Mutations in a nanobody designed against a Toprim domain-containing protein

The target is a Toprim domain-containing protein from Nostocales, possibly a single domain of it.

Target sequence: MGYALGTKRTKGWFYFYLGGKPTDEIHSCVLCKSPIDALSCGALGIAANSGMPQTRMMFLAVDSPKSLPLDFLSKVRAITVACSHDDMGRSMAQAIKELLPHSNIVQPQALDWNAELLQYSRQEKVRLQEAEKKKNRGLER

Starting nanobody, numbered sequentially along the chain: QVQLVESGGGLVQAGGSLRLSCAASGSISRFYIMGWYRQAPGKQRELVAAILFGEITHYADSVKGRFTLSRDNAKNTVYLQMNSLKPEDTAVYYCNVIGYGNYWGQGTQVTVSS

Predicted complex (target, then binder):
């Protein structure tokens, strides 16, 4: 599912959907500063659930709060502002919160959501390696 | 231990096409994001195209409509079809894969002559 609508030769939106059925009402939206962050948040959500989310989620990247589709977003039940862990990200998140007071701000532990995904993927690699060692040790008995 | 093997670069005339491929050597059972970055001389490395779980793609504005990113799920291989190449596409192209680690290829040179 897409990207394209809202992105364009004038600055715009990159977005996609995950979870639920394509015909389901959009339950939640995750707002990001960039397409790679939006993709990273999508990947983290799937990893955390060991699969697709149970509800229809939208992931939306915009280059500024002024580009937000506020009429649409005001109708979405749950909005997560997933901005980077620095002064610029906090400032952008606060500006979005003023425009969408029902939104919730979530920061990554790393600098941004792509870095958060990279950290998560390293941790998964370690866990897989440890699981293989235990499996091989068990087979030797 | 995963290595990315890039191929398909080279010298091509403007307007021509190239197909880059990036194959993972070793055991990787899960990929989150796969894609291509490029770095021209004197410039910062920039994202060209990325794909999430083989379905959701993003392209840089400068290549949209000319480049197509695809994935072979069975081979853990990502492809970048580059059409209508321009001299400004000249760069070293790097494959990046995120999944059970973060992996980069060594890069493959693409040179587009005018």
């Amino acid at each position: 599912m897409g990207y394209a609508l809202g992105t364009k030769r004038t600055k715009g939106w990159f977005y996609f959907y995950l979870g639920g059925k394509p015909t389901d009402e959009i339950h939640s939206c995750v707002l990001c500063k960039s397409p790679i962050d939006a993709l990273s948040c999508g990947a983290l959500g799937i990893a955390a659930n060991s699969g697709m989310p149970q509800t229809r989620m939208m992931f939306l990247a915009v280059d500024s709060p002024k580009s937000l589709p506020l009429d649409f977003l005001s109708k979405v039940r749950a909005i997560t502002v997933a901005c980077s862990h620095d002064d610029m990200g906090r400032s952008m998140a606060q500006a979005i919160k003023e425009l969408l007071p029902h939104s919730n701000i979530v920061q990554p532990q790393a600098l941004d959501w792509n870095a958060e995904l990279l950290q998560y993927s390293r941790q998964e690699k370690v866990r897989l390696q440890e699981a293989e060692k235990k499996k091989n040790r068990g087979l030797e008995r | 231990q995963v290595q990315l093997v890039e191929s398909g670069g080279g010298l091509v005339q403007a307007g021509g096409s190239l197909r880059l491929s990036c194959a993972a050597s070793g055991s990787i059972s899960r990929f989150y994001i796969m894609g291509w970055y490029r770095q021209a001389p004197g410039k910062q490395r920039e994202l060209v195209a990325a794909i999430l779980f083989g379905e959701i793609t993003h392209y840089a504005d400068s290549v949209k409509g000319r480049f197509t990113l695809s994935r072979d799920n069975a081979k853990n291989t990502v492809y970048l079809q580059m059409n209508s190449l321009k001299p400004e596409d000249t760069a070293v192209y790097y494959c990046n894969v995120i999944g059970y680690g973060n992996y980069w290829g060594q890069g493959t040179q693409v040179t587009v002559s005018s």

Every structure and effect described here is a computed prediction, with no input from binding measurements.

Round 1. Once Tyr32Lys is introduced into CDR1, the starting design, which is the first reference, becomes a weaker binder by prediction. Tyr32 rests against target Ala43, Ala47 and Leu117 and donates a hydrogen bond to Glu124, whereas the variant cannot be placed reliably on the target. In this background, where binder Arg30 already pairs with Glu124, another positive charge may not repay the loss of the ring. The mutation is dropped.

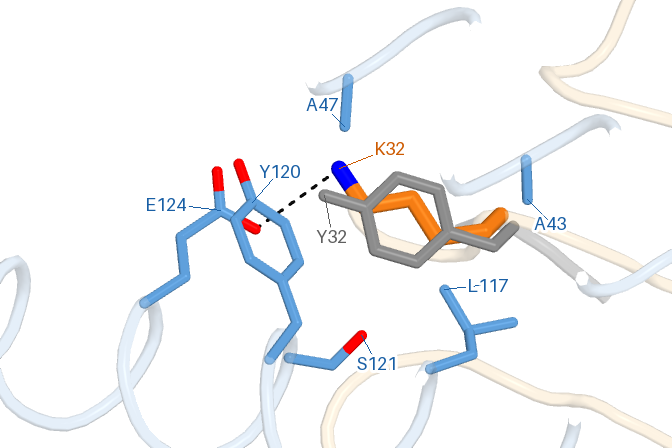
Tyr32Lys near target Ala43, Leu117 and Glu124, with the old side chain gray, the new one orange and target residues blue. These views use one predicted model apiece and draw its polar contacts as dashes; the text counts only contacts that most of the models share.

Round 2. If the binder is given Ile56Thr in CDR2 and Tyr100Thr in CDR3, it is expected to bind the target worse. Ile56 lies against target Phe16 and Leu39, and Tyr100 along Glu124, Lys125 and Leu128. Threonine offers less nonpolar surface at both sites, but the variant's binding mode is uncertain and the two effects cannot be separated. Neither mutation is kept.

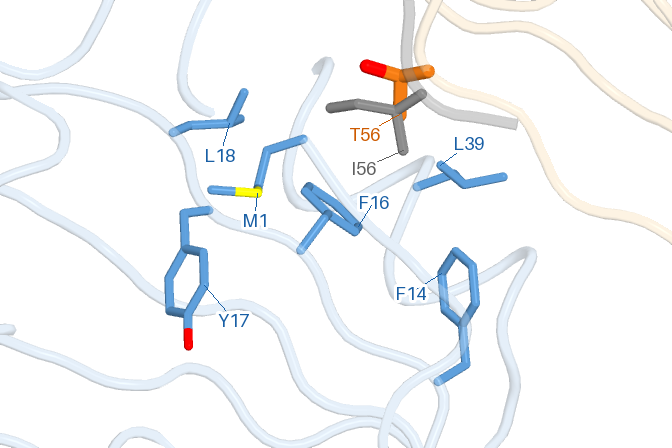
Ile56Thr near target Phe16, Leu18 and Leu39, with the variant superposed on the reference pose.

Round 3. Gly101Tyr in CDR3 yields a binder predicted to grip the target about as firmly as the reference does. The glycine's backbone hydrogen bond to target Ser121 gives way to ring contacts with Arg122 and Lys125. Meanwhile, binder Tyr32 loses Ala47 and Tyr100 loses its packing with Glu124, so gains and losses plausibly cancel. Gly101 stays.

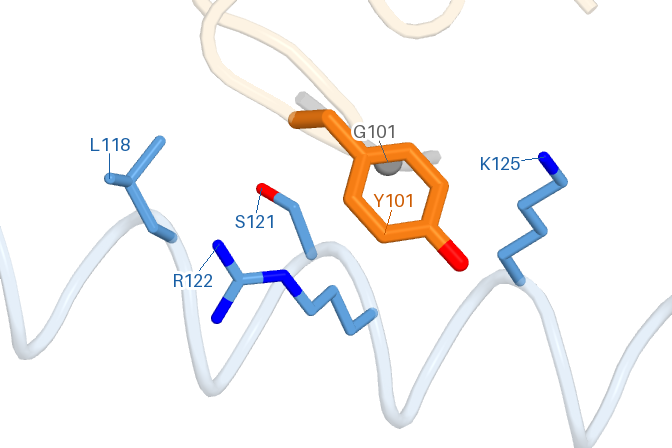
Gly101Tyr beside target Ser121, Arg122 and Lys125.

Round 4. Once Arg30Ser and Tyr32Glu are introduced into CDR1, the nanobody is expected to bind more tightly. Both old side chains give up their bonds to target Glu124; Ser30 only grazes Ile46, and Glu32 finds no lasting partner. The pose shifts, however, and binder Phe31 settles against Ala43, Ile46 and Ala47. This nonpolar contact may outweigh the losses, although neither mutation can be credited alone. The double mutant becomes the reference.

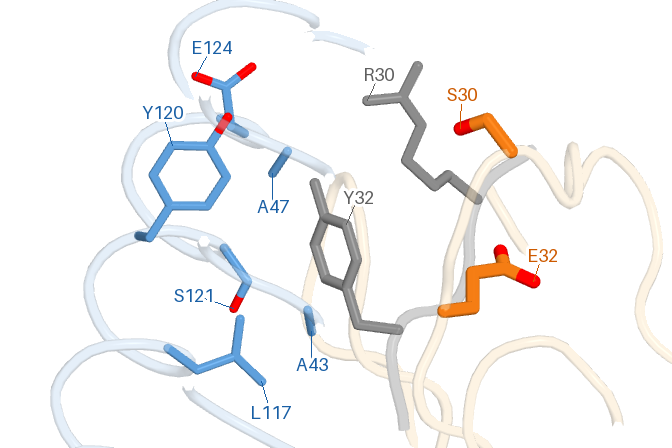
Tyr32Glu and Arg30Ser, with target Ala43, Ala47, Leu117 and Glu124.

Round 5. If the binder is given Ile33Tyr in CDR1 and Gly101Gln in CDR3, it is predicted to bind much worse. Ile33 sits among target Leu39, Ala43 and Leu117, while Gly101 only brushes Ser121 and Lys125. No dependable complex emerges for the variant. A long, hydroxyl-tipped ring may fit poorly in the isoleucine's nonpolar site, but the glutamine could also contribute. Both are discarded.

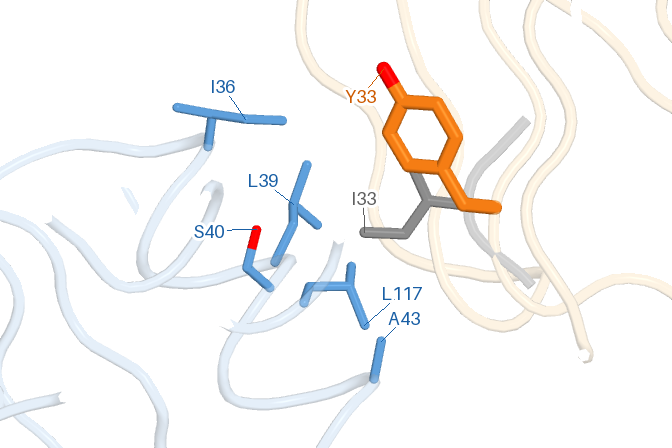
Ile33Tyr near target Leu39, Ala43 and Leu117, overlaid on the reference pose.

Round 6. Ser30Thr in CDR1 with Glu55Tyr in CDR2 yields a binder predicted to grip far less firmly than the reference. Ser30 makes only a glancing contact with target Ile46, and Glu55 has no consistent partner. The variant's position on the target is unresolved, and these sparse contacts do not explain so large a loss. The reference is unchanged.

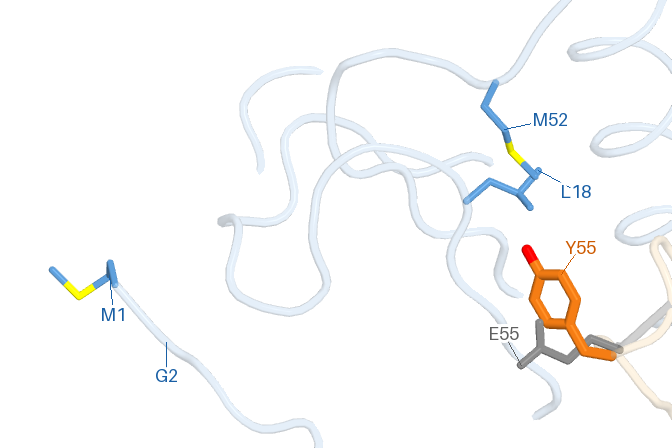
Glu55Tyr near target Met1, Leu18 and Met52.

Round 7. Once Gly99Lys is introduced into CDR3, the nanobody becomes a much weaker binder in the model. Gly99 lightly contacts target Ser121, and the lysine variant has no trustworthy placement. Replacing glycine restricts the backbone and adds bulk, which the loop may not accommodate in this particular background and pose. The mutation is not retained.

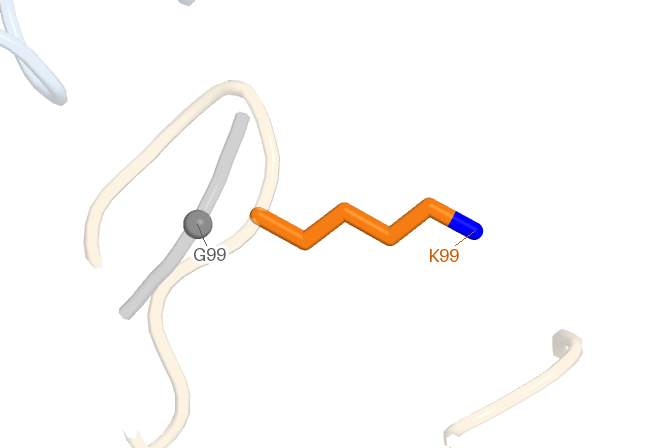
Gly99Lys overlaid on the reference pose, with no target residue close enough to be drawn.

Round 8. If the binder is given Phe53Tyr in CDR2 and Gly99Trp in CDR3, it is expected to bind far worse. In the reference, Phe53 leans on target Met52 and Gly99 skims Ser121; the variant's arrangement is uncertain. Adding an indole to the loop is a much bigger change than adding a hydroxyl to a ring, so Trp99 is the likelier cause, though it is not tested alone. The pair is set aside.

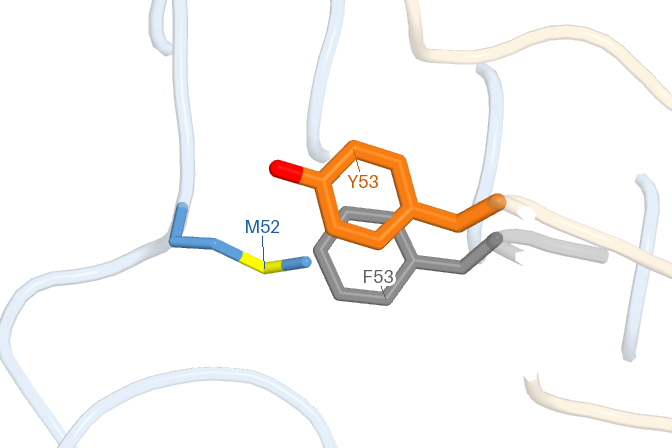
Phe53Tyr beside target Met52.

Round 9. Ile98Phe with Gly99Gln, both in CDR3, yields a binder expected to hold the target far less firmly. Ile98 fits against target Leu117 and Leu118, next to the faint contact between Gly99 and Ser121. Enlarging both residues may crowd this helix, but no reliable complex is available to confirm that. Neither mutation is carried forward.

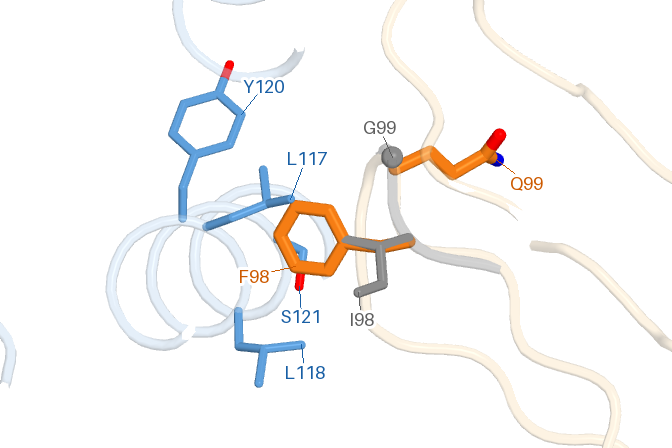
Ile98Phe and Gly99Gln near target Leu117, Leu118 and Ser121, overlaid on the reference pose.

Round 10. Once Ser30Asp in CDR1 and Phe53Tyr in CDR2 are introduced, the nanobody is predicted to become a much tighter binder. Asp30 loses the serine's marginal contact with target Ile46, while Tyr53 keeps Met52 and now reaches Ile46 itself. Binder Phe31 gains Ser121, and Tyr100 gains Ser121 and Lys125, although Ile98 loses Leu117. Broader packing may account for the improvement, which belongs to the pair and suggests that Tyr53 was not the problem in round 8. This variant is the new reference.

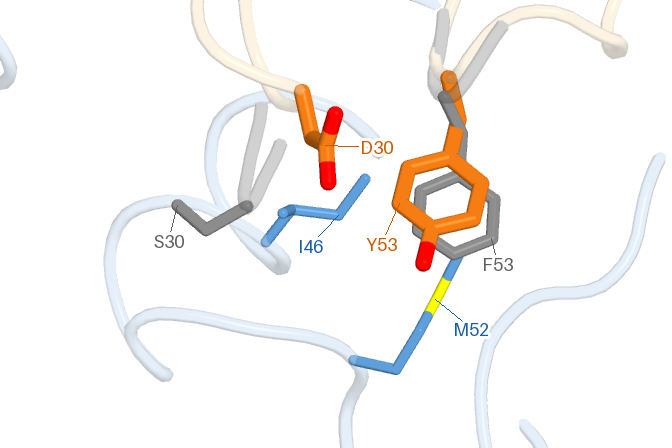
Phe53Tyr and Ser30Asp, with target Ile46 and Met52.

Round 11. If the binder is given His58Ala in CDR2 and Gly99Lys in CDR3, it is predicted to bind better. His58 contacts target Phe14 and Pro35, whereas Ala58, in a shifted pose, nestles against Phe14 and Phe16. Lys99 only brushes Ser121. Binder Glu32 now meets Leu117 and hydrogen-bonds to Ser121, and framework Leu47 reaches Phe14, while Phe31 leaves Ile46, Ala47 and Leu117. The small alanine may permit a seating that accommodates the lysine disfavored in round 7, though the mutations of round 10 are also present. Both changes enter the reference.

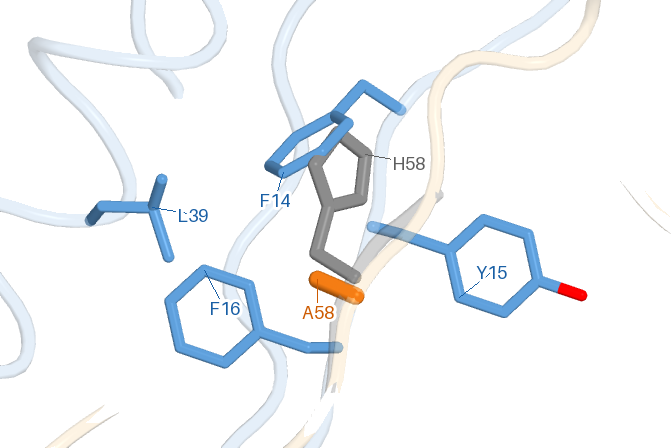
His58Ala near target Phe14, Phe16 and Leu39, with the old binder superposed on the new pose.

Round 12. Ala58Asn yields a binder that, compared to the reference, is predicted to grip much less firmly. Asn58 still touches target Phe14 and Phe16, and the only contact lost is between binder Glu32 and Leu117. That says little about the size of the drop, but partly burying a polar amide against aromatic rings may cost more than burying a methyl group. Ala58 is retained.

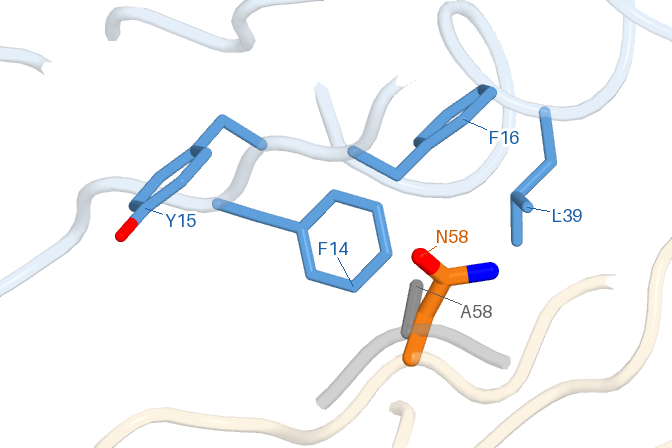
Ala58Asn beside target Phe14 and Phe16.

Round 13. Once Leu52Thr and Tyr59Leu are introduced into CDR2, the modelled binding becomes far weaker. Leu52 fills a nonpolar site formed by target Phe16, Leu18, Leu39, Gly42, Ala43 and Ile46. The variant adopts a different pose, in which Thr52 meets only Phe14 and Leu59 grazes Ile36, replacing the tyrosine's slight contact with Phe14. Loss of the leucine anchor is the more plausible cause, although it is not isolated. Both mutations are dropped.

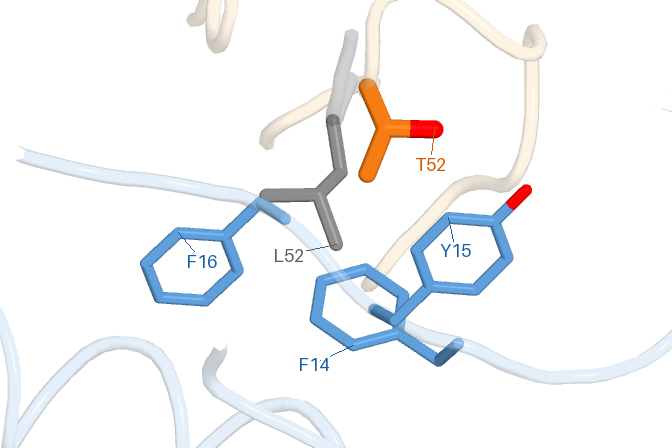
Leu52Thr near target Phe14, Tyr15 and Phe16, with the old binder superposed on the new pose.

Round 14. If the binder is given Glu32Tyr in CDR1 and Tyr100Thr in CDR3, it is expected to bind about as well as before. Tyr32 keeps the glutamate's contacts with target Ala43 and Leu117, and lies against Ser121 without hydrogen-bonding to it. Thr100 retains Lys125 but loses Glu124, Leu128 and a backbone hydrogen bond to Ser121. New hydrogen bonds, from binder Tyr53 to the Ala43 backbone and from the Lys99 backbone to Ser121, may compensate. The reference stands.

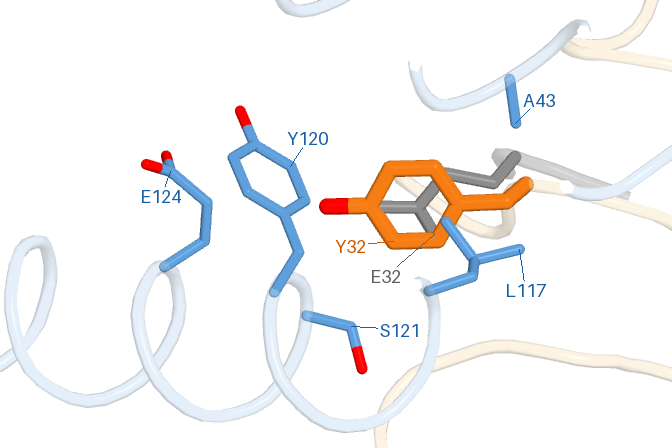
Glu32Tyr near target Ala43, Leu117 and Ser121.

Round 15. Ile33Arg in CDR1 with Ala58Leu in CDR2 yields a binder expected to grip far less firmly. Ile33 rests on target Leu39 and Leu117, and Ala58 on Phe14 and Phe16. The variant cannot be positioned with any certainty. Either a charge among the leucines or extra bulk against the aromatic rings could be responsible, and neither mutation is kept.

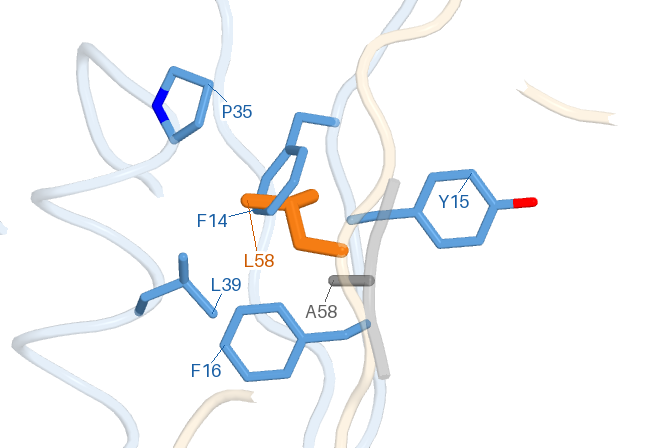
Ala58Leu near target Phe14, Phe16 and Leu39, overlaid on the reference pose.

Round 16. Once Glu32Lys is introduced into CDR1, the nanobody becomes a tighter binder by prediction. Position 32 trades its contacts with target Ala43, Leu117 and Ser121 for a salt bridge to Glu124. The backbone hydrogen bond to Ser121 passes from binder Tyr100 to Lys99, while Ile33 loses Leu117 and Asp61 loses Gly12. Charge pairing probably drives the gain. Unlike in round 1, the lysine replaces an acid, the pose has moved, and Arg30 is no longer there to compete for Glu124. Lys32 joins the reference.

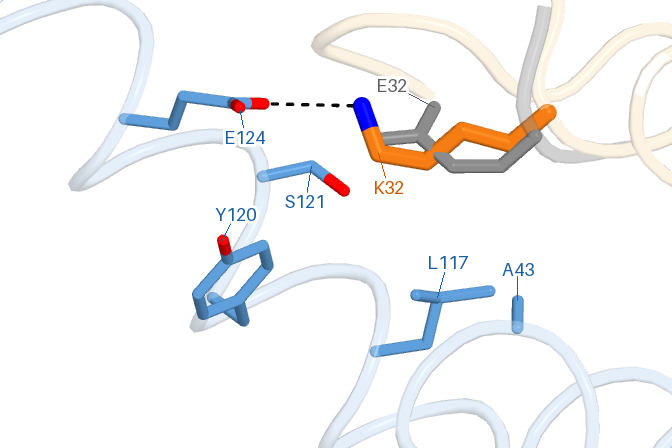
Glu32Lys near target Leu117, Ser121 and Glu124.

Round 17. If the binder is given Ala58His and Tyr59Phe in CDR2, it is predicted to bind much worse. His58 keeps target Phe14 and Phe16 and adds a hydrogen bond to the Tyr15 backbone, while Phe59 loses a faint contact with Phe14. Binder Ile33 regains Leu117, but framework Lys64 loses its hydrogen bond to Tyr15, Ile98 loses Leu118 and Tyr100 loses Glu124. The larger histidine may unseat the interface, though Phe59 could share the blame. The pair is rejected.

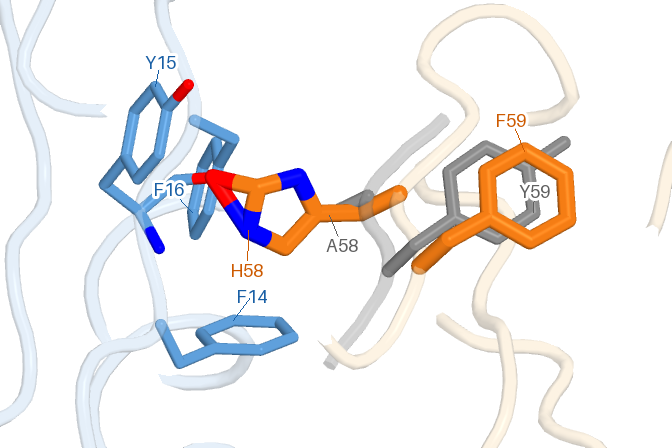
Ala58His and Tyr59Phe beside target Phe14, Tyr15 and Phe16.

The best design overall is that of round 16, carrying Arg30Asp, Tyr32Lys, Phe53Tyr, His58Ala and Gly99Lys relative to the start. It is predicted to bind far better than the starting nanobody, and its interface is modelled with confidence.

Final sequence: QVQLVESGGGLVQAGGSLRLSCAASGSISDFKIMGWYRQAPGKQRELVAAILYGEITAYADSVKGRFTLSRDNAKNTVYLQMNSLKPEDTAVYYCNVIKYGNYWGQGTQVTVSS

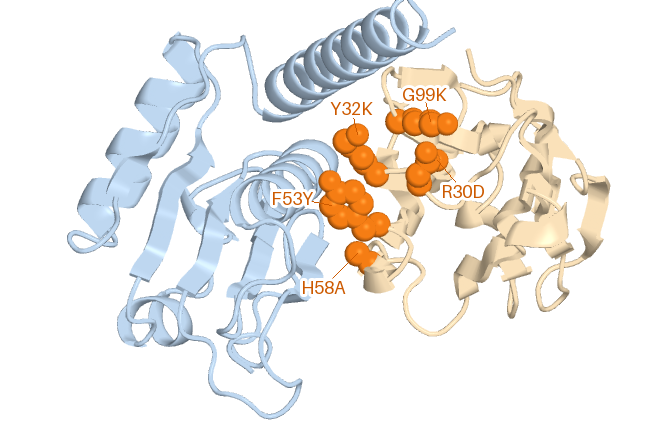
The final complex, with the target pale blue, the binder pale orange and side chains that differ from the start as orange spheres.

The predictions favor a binder that covers the target's nonpolar strand and helix surface with fitted hydrophobic side chains. Binder Leu52 is central, contacting target Phe16, Leu18, Gly42, Ala43 and Ile46. Around it, Ile56 meets Phe16, Leu18 and Met52, the Tyr53 ring covers Ala43 and Ile46, and Ile33, Leu47 and Ala50 converge on Leu39. Binder position 58 appears to need a small, nonpolar side chain against Phe14 and Phe16, while Lys64 hydrogen-bonds to nearby Tyr15.

Along the target helix from Leu117 to Leu128, the models favor aliphatic Ile98 against Leu117 and Leu118, a backbone hydrogen bond to Ser121, and a positive charge at binder position 32 facing Glu124, in a design lacking Arg30. Tyr100 covers Glu124, Lys125 and Leu128, although threonine is tolerated there when paired with Tyr32 in round 14.

The predictions argue against larger or polar residues at binder position 58 and, from paired mutations only, against shrinking Leu52 or Ile56, placing bulk or charge at 33, or enlarging 98. Positions 32 and 99 depend on context, since the same lysines are disfavored in early designs and present in the best one.